# Nanobody design against an ArsR/SmtB family metalloregulator

The target is a metalloregulator ArsR/SmtB family transcription factor from Actinomycetota.

Target sequence: MRAISHRARRRILLLADRDAIAAGELSEALGLANATTSEHLKVLRKCGLVTLQRDGTWRRYRTDRARLRTLERWLGGVVGSLGDHPAQEQR

Starting nanobody: QVQLQESGGGLVQAGGSLRLSCAASGRTDNISIMAWFRQTPGKEREFVAAILFVLGLLLYADSVKGRLTISRGNAKNTVSLQMNVLKPDDTAVYYCAALDMTERTIEPYWGQGTQVTVSS

Backbone model:
Amino acid sequence: MRAISHRARRRILLLADRDAIAAGELSEALGLANATTSEHLKVLRKCGLVTLQRDGTWRRYRTDRARLRTLERWLGGVVGSLGDHPAQEQR
Amino acid sequence: QVQLQESGGGLVQAGGSLRLSCAASGRTDNISIMAWFRQTPGKEREFVAAILFVLGLLLYADSVKGRLTISRGNAKNTVSLQMNVLKPDDTAVYYCAALDMTERTIEPYWGQGTQVTVSS
Repeated sequence: MRAISHRARRRILLLADRDAIAAGELSEALGLANATTSEHLKVLRKCGLVTLQRDGTWRRYRTDRARLRTLERWLGGVVGSLGDHPAQEQR
Repeated sequence: QVQLQESGGGLVQAGGSLRLSCAASGRTDNISIMAWFRQTPGKEREFVAAILFVLGLLLYADSVKGRLTISRGNAKNTVSLQMNVLKPDDTAVYYCAALDMTERTIEPYWGQGTQVTVSS
């Protein structure tokens, strides 16, 4: 279900923004199979929206707020624009 | 590497409707975002609407909310902008933009633009 999949990516960004989180914890929070969560994380990492943090031997994922802010500024503040229209990325 | 072709512009009376379309070709596999911007003479380009494909998210400038609707088109790699209840202030050149977020540098691809003119 594509709409559910994209909702899941938005949920991952919200969860990983609060604190770095492991893939298994994301799967449990979202009610998704581990393979499905891994595919979402692969897509989000490829776009630079999520980064992998190593905490000792644990792999945790974190939302890249700086990249999101850059995108938001670009969409709402295109070169020479007055910049009134920030992107909405939370849902 | 990515080419964008807008269509659907024209002259319309205030209160009327137009539907713009933008088709992307070339290396389109990693296009993450498609968007519409507009520009009037003497002003900078301003954001109108975007689809963030990776997130399934639609974004609109406040000035156009409720009147303009961005959506995926029928053909692959196409987006549309449905423009309703048009006002003279909507007169502008409308540009399609596309962004590949897998690249480190955020540099959008731009179309050539299509003129929309709204007469009173």

Every structure and effect described here is computed, and none comes from a binding measurement.

1. V54L/L55V, in the binder's CDR2, ranks worse than the starting design, which remains the current lead. Leu54 keeps valine's contacts with target Val43 and Cys47, and both positions retain their backbone hydrogen bonds to target Arg9 and Arg10. The shorter Val55, however, no longer reaches target Leu13 and Leu49. That lost hydrophobic contact is the likelier cause, although the two changes are not separated.

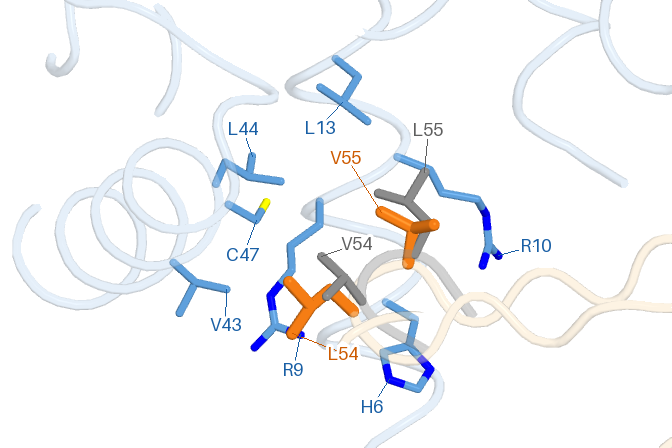
V54L/L55V, with old side chains in gray, new ones in orange and target residues, including Arg9, Arg10, Leu13 and Val43, in blue. In every panel, a dashed line is a polar contact in that particular model; the description keeps to bonds found in a majority of the models.

2. N30R, in CDR1, is predicted to be tolerated, without a gain, and is not kept. Arginine, like asparagine, only grazes target Lys46, which suggests that this position lies at the rim of the interface.

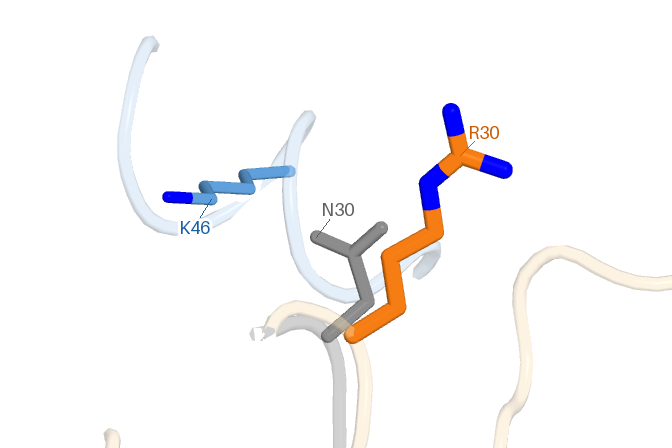
N30R beside target Lys46, with the old binder superimposed on the new pose.

3. With I33Y/I106P the ranking hardly moves, and the current lead stands. In CDR1, Ile33 touches target Leu71, whereas Tyr33 also reaches Cys47, Leu49 and Trp74 and hydrogen-bonds to the Cys47 backbone. Pro106 in CDR3 preserves isoleucine's contacts with target Arg67 and Thr70. The pose shifts, and binder Met101 and Thr102 lose target Cys47 and Lys46 respectively, perhaps offsetting what the ring adds.

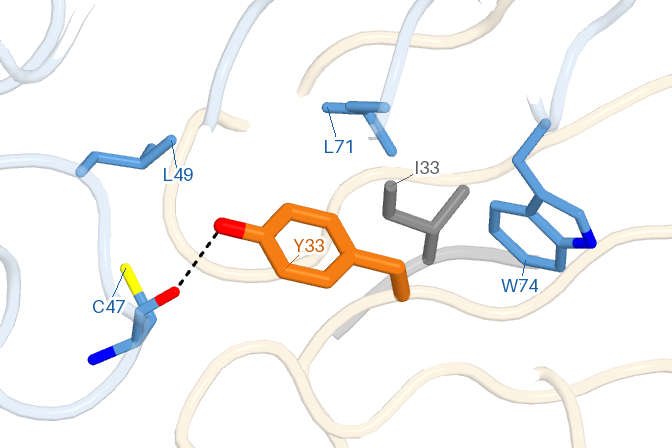
I33Y among target Cys47, Leu49, Leu71 and Trp74.

4. L55A/T102N is predicted to be severely damaging and is dropped. In the current lead, Leu55 rests against target Leu13 and Leu49, and Thr102 of CDR3 against target Lys46. The candidate cannot be placed reliably, so its contacts are unknown, but alanine is plausibly too small to fill leucine's space.

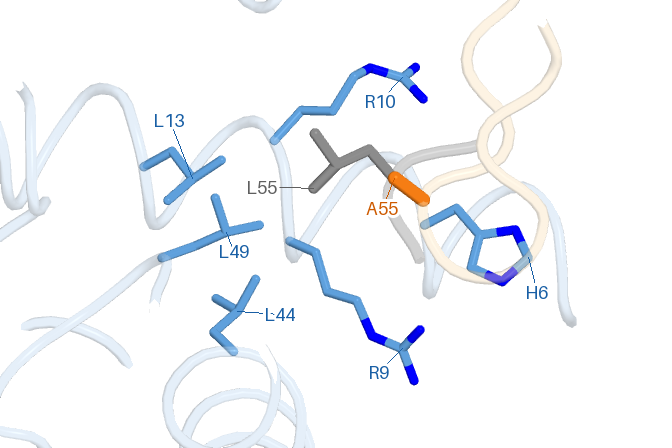
L55A overlaid on the earlier design's pose, near target Arg9, Arg10, Leu13 and Leu49.

5. T102N/T105S, both in CDR3, is predicted to bind more tightly and becomes the current lead. Residue 102 trades contact with target Lys46 for a backbone hydrogen bond to target Arg67, a bond that binder Met101 gives up. Ser105 just brushes that arginine, where threonine had no lasting contact. Elsewhere, binder Ala35 meets target Trp74, and binder Leu55 settles against target Arg9 and Arg10. The gain may come from this wider adjustment, and it points to L55A as the harmful change in candidate 4.

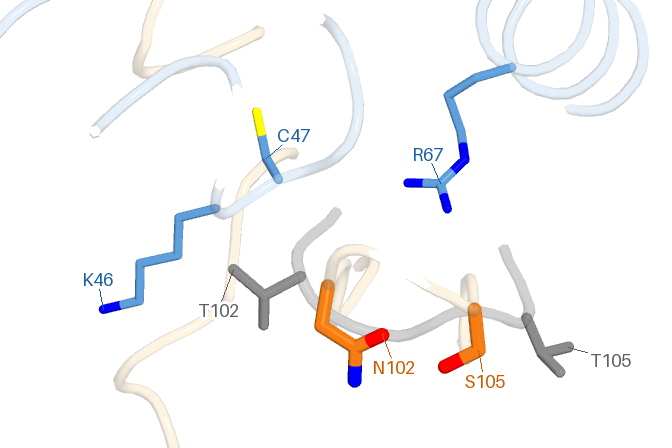
T102N/T105S with target Lys46, Cys47 and Arg67.

6. S32I/M101V ranks worse and is set aside. Ile32 in CDR1 turns serine's faint contact with target Cys47 into a firm one. Val101 also touches Cys47, but loses methionine's reach to target Arg67 and Leu71, and binder Ala35, Phe47 and Leu59 lose contacts too. Shortening residue 101 probably costs more than Ile32 offers.

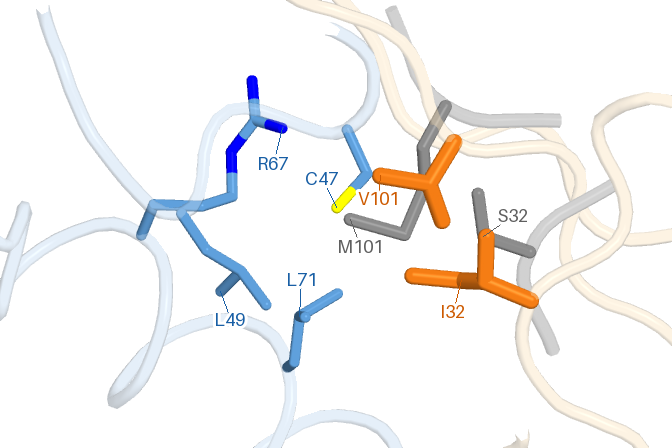
S32I/M101V with target Cys47, Leu49, Arg67 and Leu71.

7. L52V/L55R, in CDR2, is predicted to bind far more weakly, so the current lead stays. No dependable pose emerges. Beforehand, binder Leu52 only skims target Leu75, while Leu55 nestles among target Arg9, Arg10, Leu13 and Leu49. Arg55 would bring positive charge to a hydrophobic site flanked by arginines, a likely penalty, though L52V may contribute.

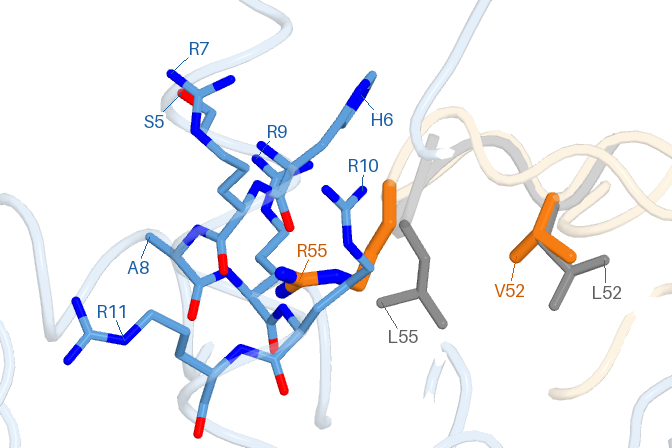
L52V/L55R overlaid on the earlier design's pose, beside the target stretch from Ser5 to Arg11.

8. L58Y/D100S is predicted to be advantageous, and both changes are carried forward. In CDR2, Leu58 lies against target Gln90, whereas Tyr58 only grazes target Ala87. Neither aspartate nor serine at CDR3 position 100 holds a steady contact with the target. The contacts do not explain the gain or show which change supplies it.

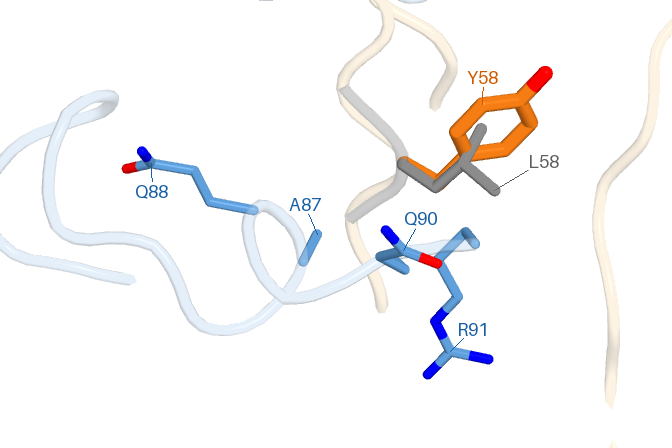
L58Y near target Ala87, Gln88, Gln90 and Arg91.

9. N30Y ranks level with the current lead and is not adopted. Tyrosine gives up asparagine's marginal contact with target Lys46 and finds no stable replacement. As with arginine, a larger side chain here appears to have little to act on.

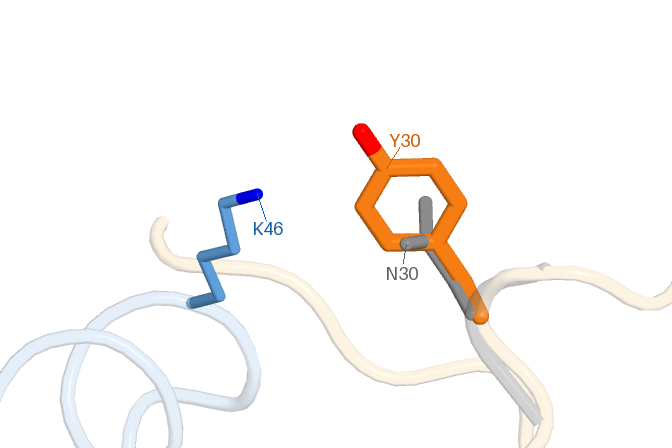
N30Y with target Lys46.

10. For A35L/L52Y, the prediction is weaker binding, and neither change is kept. Ala35 in CDR1 sits against target Trp74, but Leu35 loses that contact and merely brushes target Leu75. Binder Ala97 also loses the tryptophan, although Pro108 gains it. Tyr52 meets target Leu49 and Leu71 in place of leucine's contact with Leu82. Added bulk may disturb the fit around target Trp74, but either change could be responsible.

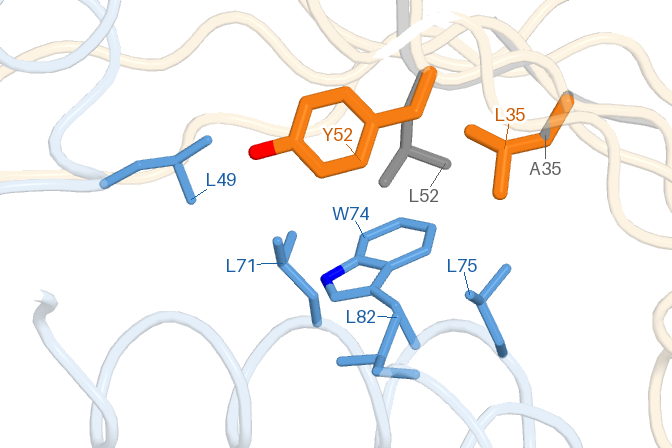
A35L/L52Y with target Leu49, Leu71, Trp74, Leu75 and Leu82.

11. L55H ranks far worse and is discarded. Leucine contacts target Arg9, Arg10, Leu13 and Leu49, while the histidine candidate has no trustworthy pose. This single change isolates position 55, and suggests that a flat, polar ring cannot stand in for a branched hydrocarbon there.

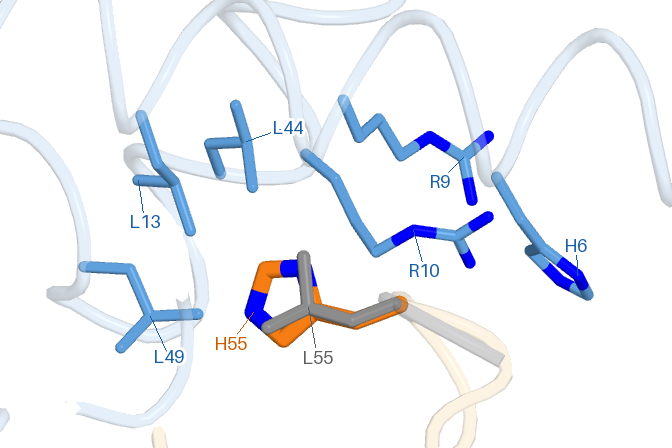
L55H overlaid on the earlier design's pose, among target Arg9, Arg10, Leu13 and Leu49.

12. M101I is predicted to be damaging, so methionine stays. It spans target Cys47, Leu49, Arg67 and Leu71, of which isoleucine retains only Cys47. New contacts from binder Glu103 and Pro108 do not make up the difference. Together with the valine candidate, this suggests that the site needs a long, flexible side chain more than one branched near the backbone.

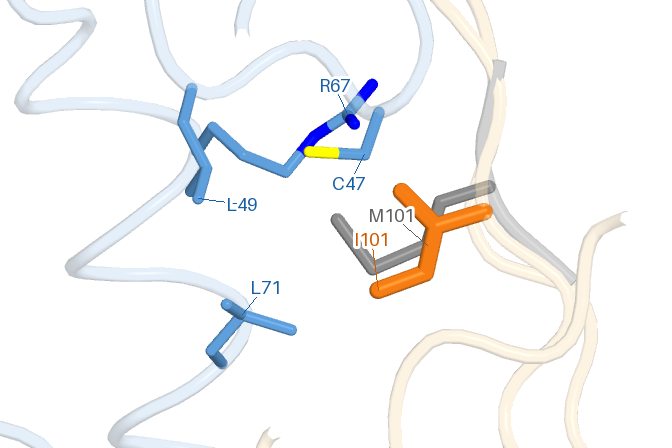
M101I with target Cys47, Leu49, Arg67 and Leu71.

13. Y58R leaves the ranking essentially unchanged, and tyrosine is retained. A glancing contact with target Ala87 gives way to equally light ones with Gln90 and Arg91, at the end of the target chain. Neither side chain seems to contribute much directly.

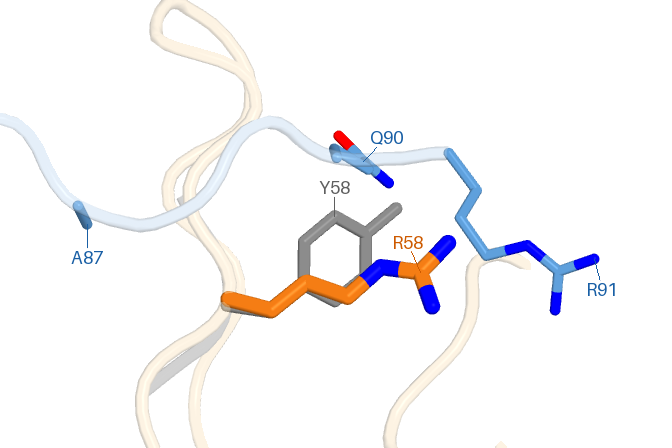
Y58R near target Ala87, Gln90 and Arg91.

14. L57F/R104H is predicted to be tolerated but does not displace the current lead. Phe57 in CDR2 keeps leucine's contact with target Arg10 and adds Leu82. His104 in CDR3, like the arginine it replaces, scarcely meets target Arg67. The extra contact and reduced positive charge bring no net benefit.

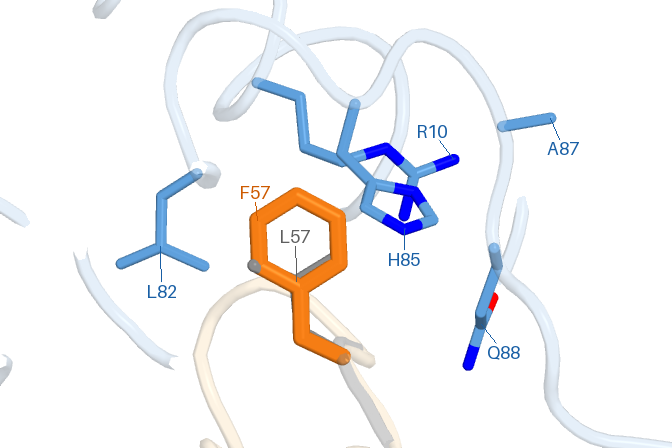
L57F with target Arg10, Leu82, His85, Ala87 and Gln88.

15. L52I ranks better and becomes the current lead. Leu52 touches target Leu82, whereas Ile52 has no persistent target contact, so the contacts do not account for the gain. Branching closer to the backbone might help shape CDR2, but that is conjecture.

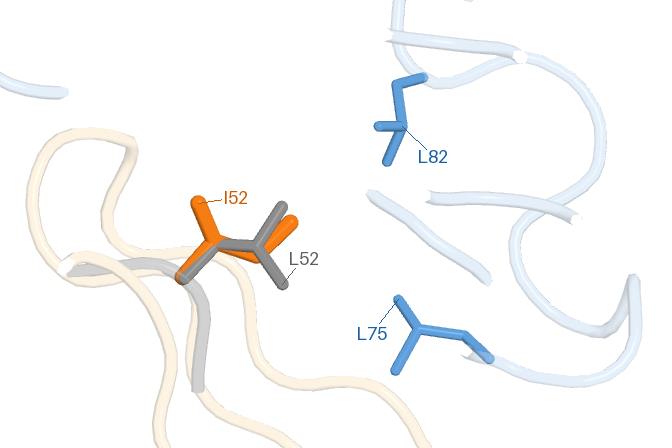
L52I with target Leu75 and Leu82.

16. L55M/P108I is predicted to bind more weakly and is not taken forward. Met55 keeps the backbone hydrogen bond to target Arg10 and contacts with Arg10 and Leu13, but loses Arg9 and Leu49. In CDR3, Ile108 presses against target Trp74, which proline only skims. A poorer fit at position 55 would agree with the earlier candidates, though P108I is not tested alone.

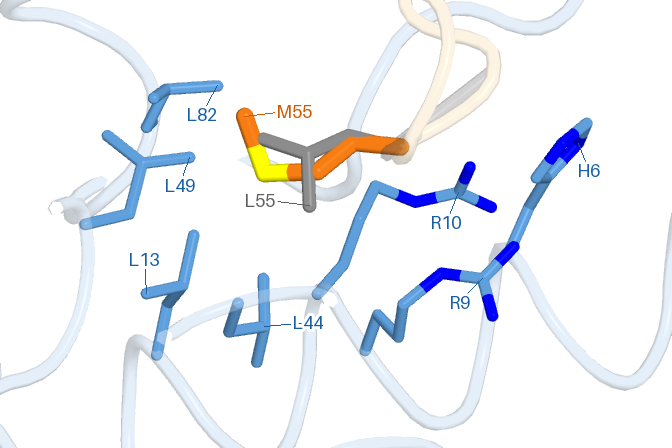
L55M among target Arg9, Arg10, Leu13 and Leu49.

17. N102T, a return to the starting residue, ranks about the same, and Asn102 stays. Both residues hydrogen-bond to target Arg67 through their backbone, which may explain why the side chain matters little. The gain in candidate 5 therefore cannot safely be credited to asparagine alone.

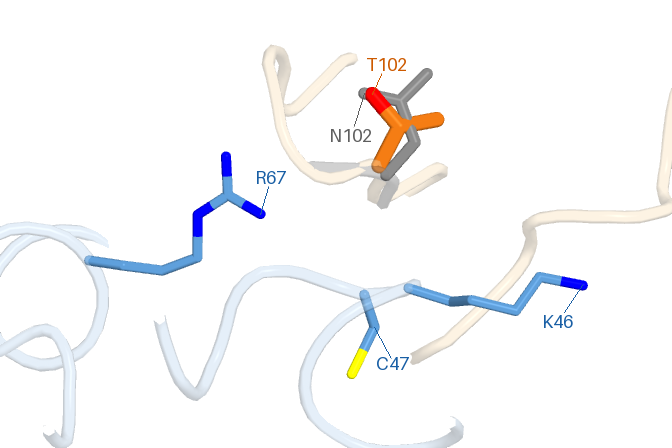
N102T with target Lys46, Cys47 and Arg67.

The best design overall is candidate 15, which carries L52I/L58Y/D100S/T102N/T105S. It ranks far better than the starting nanobody, and its interface is predicted with confidence.

Final sequence: QVQLQESGGGLVQAGGSLRLSCAASGRTDNISIMAWFRQTPGKEREFVAAIIFVLGLYLYADSVKGRLTISRGNAKNTVSLQMNVLKPDDTAVYYCAALSMNERSIEPYWGQGTQVTVSS

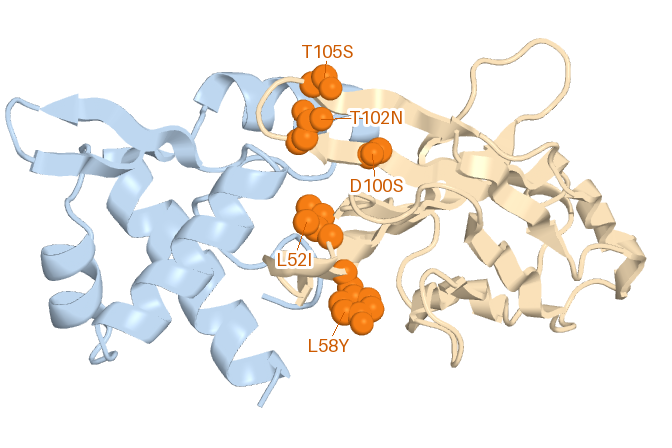
The whole final complex, with the target in pale blue, the binder in pale orange and side chains that differ from the start as orange spheres.

The predictions favor a binder that covers three largely hydrophobic areas. Binder Leu55 fits among target Arg9, Arg10, Leu13 and Leu49, supported by backbone hydrogen bonds from binder residues 53 to 55 to target His6, Arg9 and Arg10. The long side chain of binder Met101 bridges target Cys47, Leu49, Arg67 and Leu71. Target Trp74 is surrounded by the binder's small Ala35 and Ala97 and larger Phe37, Leu99 and Trp110. Polar contacts complete the interface: the backbone of binder residue 102 bonds to target Arg67, and binder Glu103 forms a salt bridge with target Arg45.

The predictions also favor isoleucine at binder position 52 and the pairs L58Y/D100S and T102N/T105S, although these residues make little direct side-chain contact. Binder positions 30, 33, 57, 58, 102, 104 and 106 accept some variation. The changes to avoid are replacing Leu55, especially with a tiny, polar or charged residue, putting a shorter branched residue at 101, and enlarging 35 and 52 together.